The target is a CoA-binding domain-containing protein, possibly just one domain of it.

Target sequence: MERDSCTDDDIRKIYTLKNIAVVGMSKNPDKAAHYVPRYLIDNGFNVIPVNPTATEILGRKCYPTLLDVPDTVDIVDVFRPSDQVLQVIEESVKIKPKVIWLQEGIHNLEAEDVARKAGIPIVVFNRCMLAEHQRLF

Starting nanobody, numbered sequentially along the chain: QVQLQESGGGLVQPGGSLRLSCIASGRTSSAVVMGWFRQVPGKERTFVSGIGWSSGSTYYVNSVKGRFTISRDRAKNTVYLQMNSLKPEDTAVYYCAASRDFDSDPYWGQGTQVTVSS

Co-folded model of the target and the binder:
Amino acid sequence: MERDSCTDDDIRKIYTLKNIAVVGMSKNPDKAAHYVPRYLIDNGFNVIPVNPTATEILGRKCYPTLLDVPDTVDIVDVFRPSDQVLQVIEESVKIKPKVIWLQEGIHNLEAEDVARKAGIPIVVFNRCMLAEHQRLF
Amino acid sequence: QVQLQESGGGLVQPGGSLRLSCIASGRTSSAVVMGWFRQVPGKERTFVSGIGWSSGSTYYVNSVKGRFTISRDRAKNTVYLQMNSLKPEDTAVYYCAASRDFDSDPYWGQGTQVTVSS
């Protein structure tokens, strides 16, 4: 699976942003969609859970959709299967984040192209936000 | 579907080292992330370390970063956890886990006991 063309400096710059909406965040501590956002919380990021099946995750109010999030969102961090990513991207572009980040194992060329054409400055894919933070900091 | 078998646990003194191995068999080509969790009796199982199967990207819970190293050998379908500078707090049953994606529950091994005690 290919990676985006982001440099290490591009990735470091992303971590200067604080407000992260995590689409597909999980209550189940066995899943990456749980322990990755937990790491981000522990490292000072403002994590906003987005999951229609939960009202609260890790002590934070959970919203059914990205469009329900009242806060400013800098980064949309996506834990959804590659074949469901297009729907998530179509919602994401409406809130105009600075970054859309597709987690490890997620790559969808059509969705990534939609995000770029909608003017999203940075699209990251097939990378883990936990792994990259530990590698660069 | 995916079967996992851990080995390498045991009793070790504080400051010591152990190397855990996990051999995967079955439909291993569908795995996205492999890793290690640990469980102390009476507590929930918690994440320790993971590795992207194709990417090789590694990640750790903060309490083990710098002491534990995860690696994999794709030819042998094996994941390793090198545990150095072991502390009594590292005492737990260690489980190998394989995940196809973020929506699915992991496949689990049987667990291997690690005991750090003087």

All structures and binding effects described here come from computation, not from experiment.

The first design combines S57→D, T58→I and Y59→I in the binder's CDR2. It underperforms the starting nanobody in silico by a wide margin, so the start remains the reference. D57 forms a salt bridge with target R3 but sits near the like charges of target E104 and E132. I59 keeps the tyrosine's contacts with target L130 and A131 but loses C128, while position 58 stays peripheral. Repulsion may contribute, though no replacement is isolated.

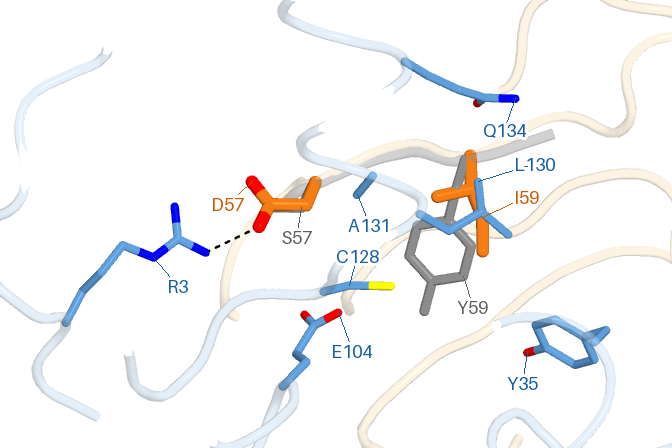
Y59→I and S57→D near target R3, E104, L130 and A131, with old side chains gray, new ones orange and target residues blue. In every panel, a dashed line is a polar contact in that particular model; a bond that most other predictions lack is treated as absent in the text.

G52→D, also in CDR2, is predicted to weaken binding greatly and is dropped. The glycine only grazes target E104, and with aspartate the binder cannot be placed reliably. There are no new contacts to interpret, but putting one carboxylate beside another is a plausible cause.

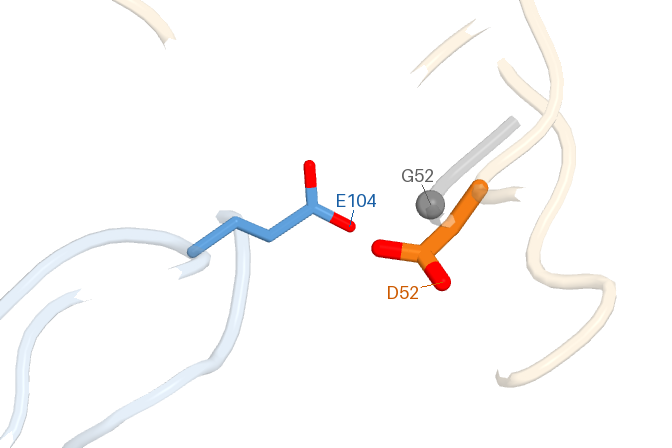
G52→D beside target E104.

The next design joins G52→K and S57→T with P106→S in CDR3. It is inferior to the reference by the score and is set aside. K52 lies against target E104 and forms a salt bridge with it, but binder V32 and S55 lose their contacts with that glutamate. T57 remains marginal, and S106 gives up the proline's contact with target D30. A new charge pair does not guarantee a net gain.

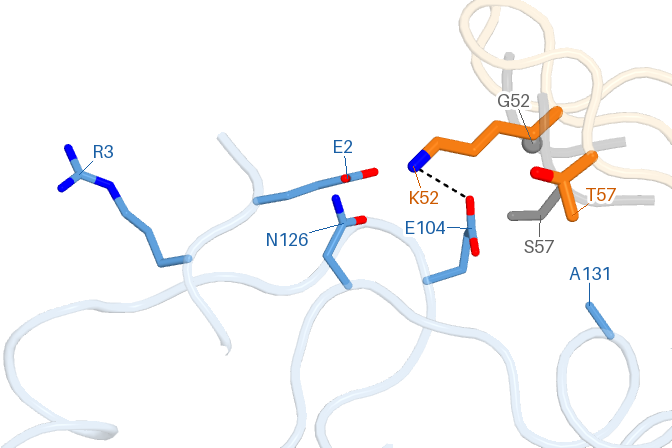
G52→K and S57→T near target R3, E104 and A131.

With V32→H in CDR1 and D103→Q and S104→Q in CDR3, predicted binding is essentially unchanged, and the reference stands. Position 32 shifts its contact from target E104 to G105. Q103 loses the aspartate's backbone hydrogen bond to target K31, which position 104 only brushes before and after. That bond appears dispensable, unless another change offsets its loss.

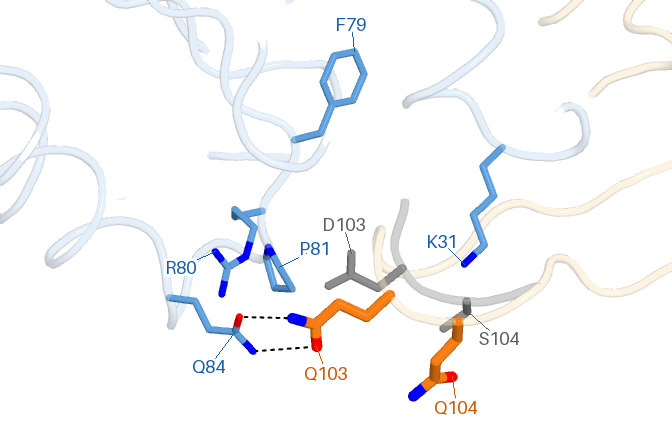
D103→Q and S104→Q near target K31, F79, R80 and P81.

T58→V performs on a par with the reference in silico and is not kept. Both side chains merely skim target A131 and Q134, so exchanging a hydroxyl for a methyl probably has little to act on.

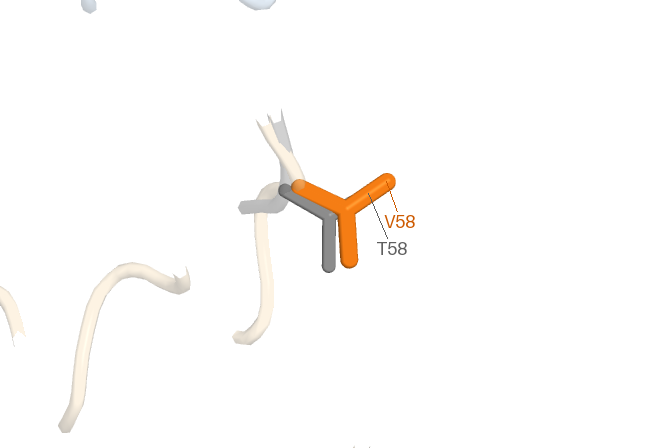
T58→V, with no target residue close enough to draw.

The design carrying S57→Y is expected to be a much weaker binder and is discarded. The serine makes only glancing contact with target E104 and A131, and the tyrosine version yields no trustworthy model of the complex. A large, rigid ring may not fit here.

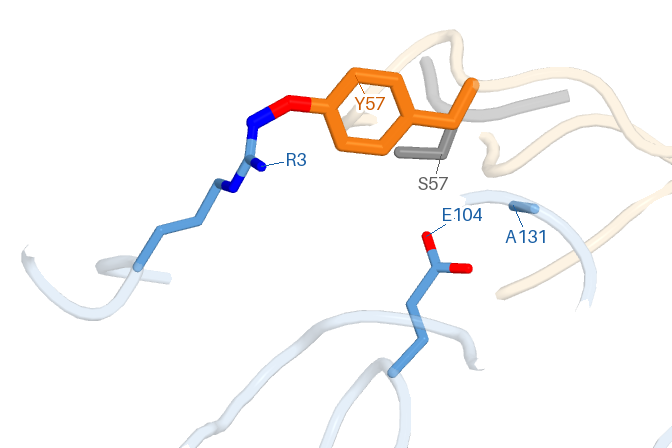
S57→Y near target R3, E104 and A131.

Together, G52→E, T58→I and D103→G are far inferior by the score, leaving the reference unchanged. E52 pairs with target R3 but presses against the similarly charged target E104. I58 stays at the margin, and G103 loses the hydrogen bond to target K31. The result echoes G52→D, suggesting that an acid is unwelcome at 52, although the other replacements may share the blame.

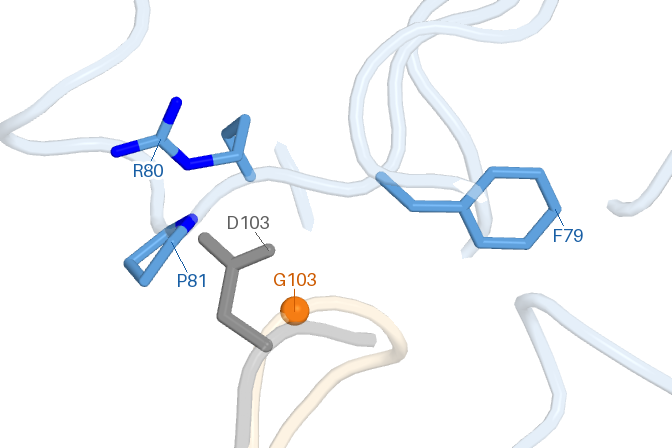
D103→G near target F79, R80 and P81, with the old binder laid onto the new pose.

F102→A, in CDR3, is predicted to strengthen binding, and this design becomes the reference. The phenylalanine rests against target F79 and I106. Alanine keeps F79, adds target Q103 and forms a backbone-to-backbone hydrogen bond with target E104. Binder V33 and Y59 also engage E104 and binder D101 reaches target G105, while binder S55 and D105 lose hydrogen bonds. Removing the ring probably lets the loop settle closer to the target's backbone.

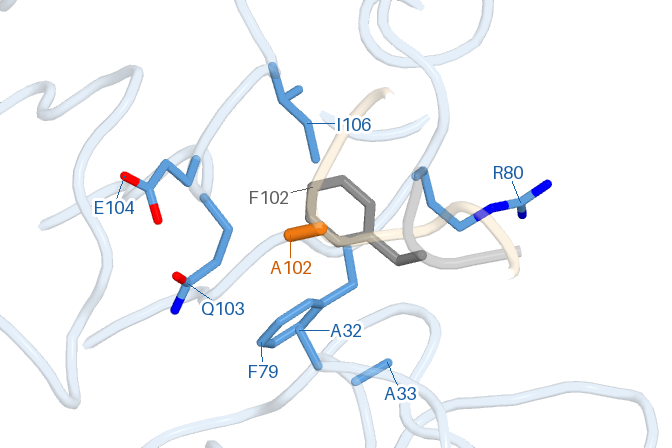
F102→A among target F79, Q103, E104 and I106.

Y59→V leaves the computed binding about where it was and is not adopted. Valine gives up the tyrosine's hydrogen bond to target E104 and its contact with C128, but still meets target L130 and A131. That nonpolar helical patch seems adequately served by a smaller hydrophobic side chain.

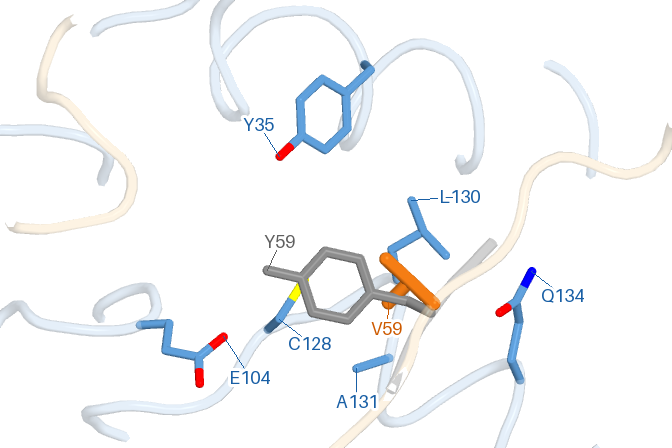
Y59→V near target E104, C128, L130 and A131.

D103→L heavily underperforms the reference in silico and is rejected. Like the aspartate, leucine lies against target F79, R80 and P81, and it adds a backbone hydrogen bond to target K31. However, binder D101 loses target G105 and binder A102 loses target Q103. The leucine may disturb the seating of its neighbors, though its own contacts do not explain so large a drop.

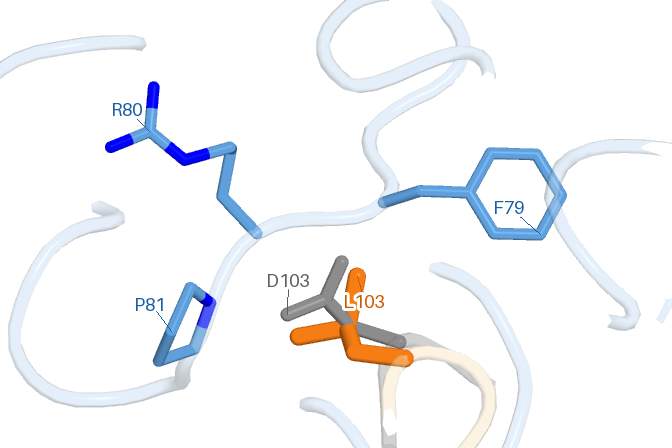
D103→L against target F79, R80 and P81.

The design with G52→L is expected to be a stronger binder and takes over as the reference, retaining A102. Where glycine hardly reaches target E104, leucine nestles against it, and binder A102 gains contact with it too. Hydrogen bonds from binder S57 to target R3 and from binder Y59 to E104 disappear. Leucine probably fills space beside the glutamate without introducing a charge, unlike the earlier replacements here.

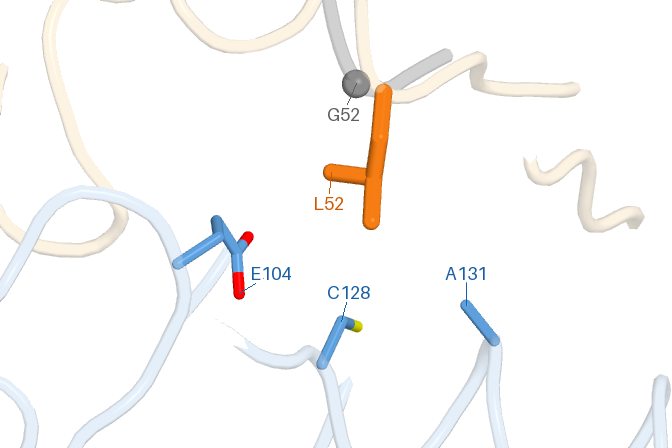
G52→L near target E104, C128 and A131.

Combining D101→E, A102→Y and S104→I in CDR3 is predicted to weaken binding sharply, so none is kept. Y102 touches more of the target, adding A32 and I106, but its hydrogen bond to the backbone of target E104 no longer comes from its own backbone. E101 loses target G105, binder D103 loses target F79 and R80, and I104 stays marginal. The restored ring may push the loop outward, consistent with F102→A, but its effect is not isolated.

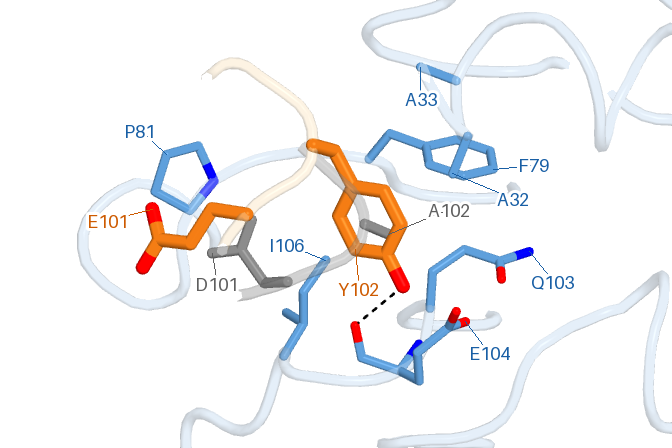
A102→Y and D101→E near target A32, F79, Q103, E104 and I106.

S54→R, in CDR2, makes no appreciable difference by the score, and the reference stays. Neither serine nor arginine makes lasting contact with the target, so the added charge apparently finds no partner.

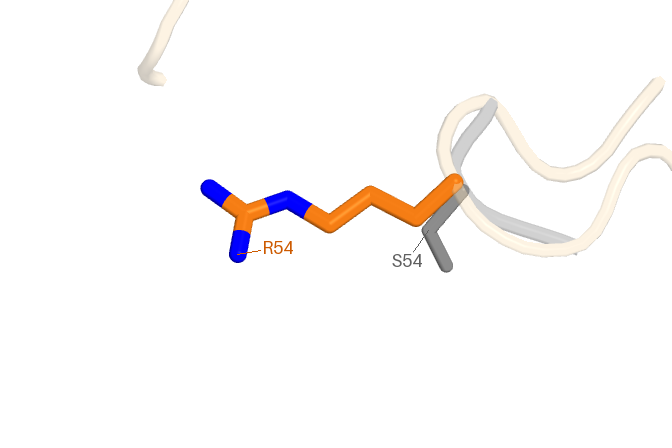
S54→R, with no target residue within drawing range.

V32→A roughly matches the reference in silico and is not carried forward. Valine sits against target E104 and G105, which alanine scarcely reaches, and binder E44 loses its contact with target P29. These contacts seem to contribute little.

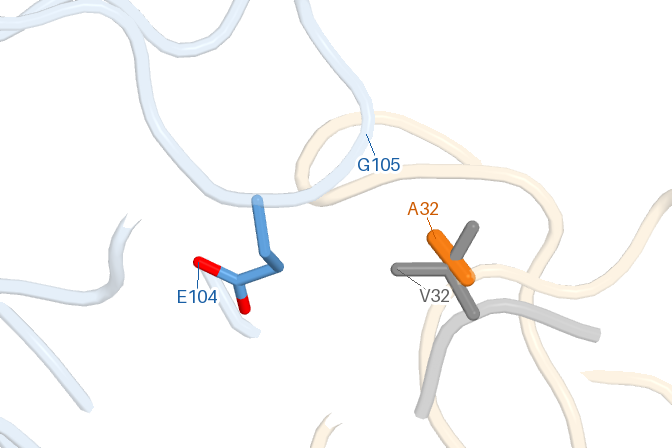
V32→A beside target E104 and G105.

The design combining S54→R, S57→I and S104→A outperforms the reference in silico and replaces it. Position 57, which has no stable contact as serine, now leans on target R135, whose long aliphatic stem can suit an isoleucine. R54 remains free, A104 only brushes target K31, and binder P106 loses target D30. Since S54→R alone is neutral, the new contact makes I57 the likeliest contributor, but it cannot be separated from A104.

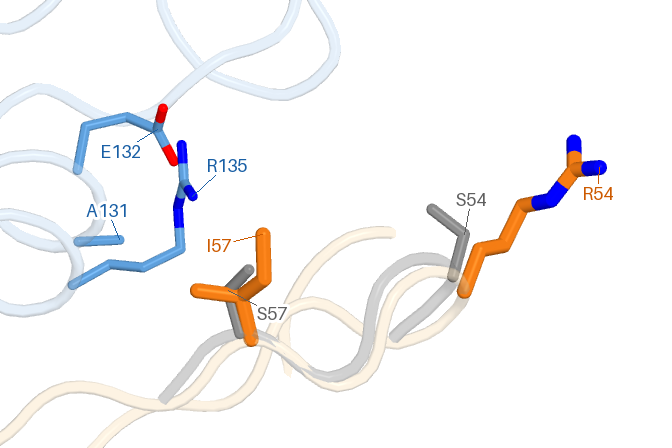
S57→I and S54→R near target A131, E132 and R135.

With D103→V, the binder is expected to be about as strong as the reference, which is retained. Valine keeps the contacts with target F79, R80 and P81 but loses the salt bridge to R80 and the backbone hydrogen bond to target K31. The charge therefore seems optional, and the contrast with leucine may reflect side-chain shape.

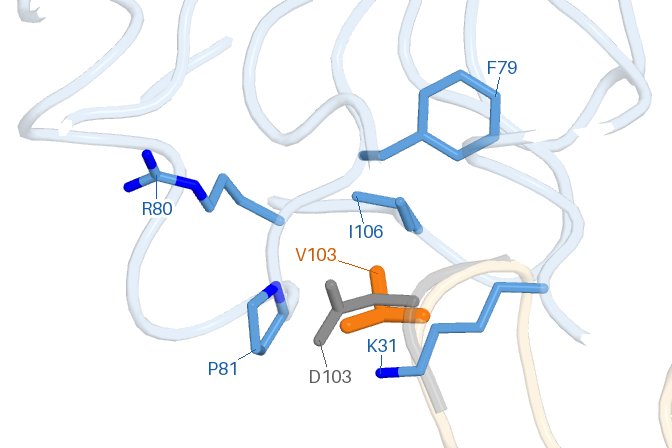
D103→V near target K31, F79, R80 and P81.

The best design overall carries G52→L, S54→R, S57→I, F102→A and S104→A. It is predicted to bind much more strongly than the starting nanobody, with a confidently modelled interface.

Final sequence: QVQLQESGGGLVQPGGSLRLSCIASGRTSSAVVMGWFRQVPGKERTFVSGILWRSGITYYVNSVKGRFTISRDRAKNTVYLQMNSLKPEDTAVYYCAASRDADADPYWGQGTQVTVSS

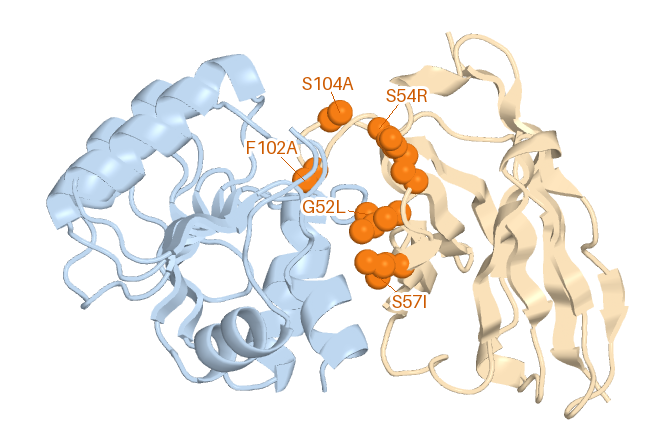
The whole final complex, with the target pale blue, the binder pale orange and side chains that differ from the start as orange spheres.

For this target, the predictions favor a close fit around its E104. The clearest preferences are a small side chain at binder 102, where alanine makes a backbone hydrogen bond to that glutamate, and an uncharged, aliphatic one at binder 52, where leucine rests against it. Isoleucine at binder 57, facing target R135, is favored with less certainty. Binder 59 can cover target L130 and A131 with either tyrosine or valine, and binder 103 can meet target F79, R80 and P81 with aspartate or valine. The tested replacements at binder 32, 54 and 58 bring no predicted gain on their own.

The framework also carries the modelled interface, although no replacement tests it. Binder F37 and F47 lie against target Y35, binder F37, R45 and W108 gather around target D30, and binder Y60 and K65 meet target Q134. In CDR3, binder D105 pairs with target K31.

The predictions argue against acids at binder 52, tyrosine at 57, leucine at 103 and aromatic bulk at 102. They also give little reason to chase new salt bridges, since the favored designs appear to gain mainly through shape.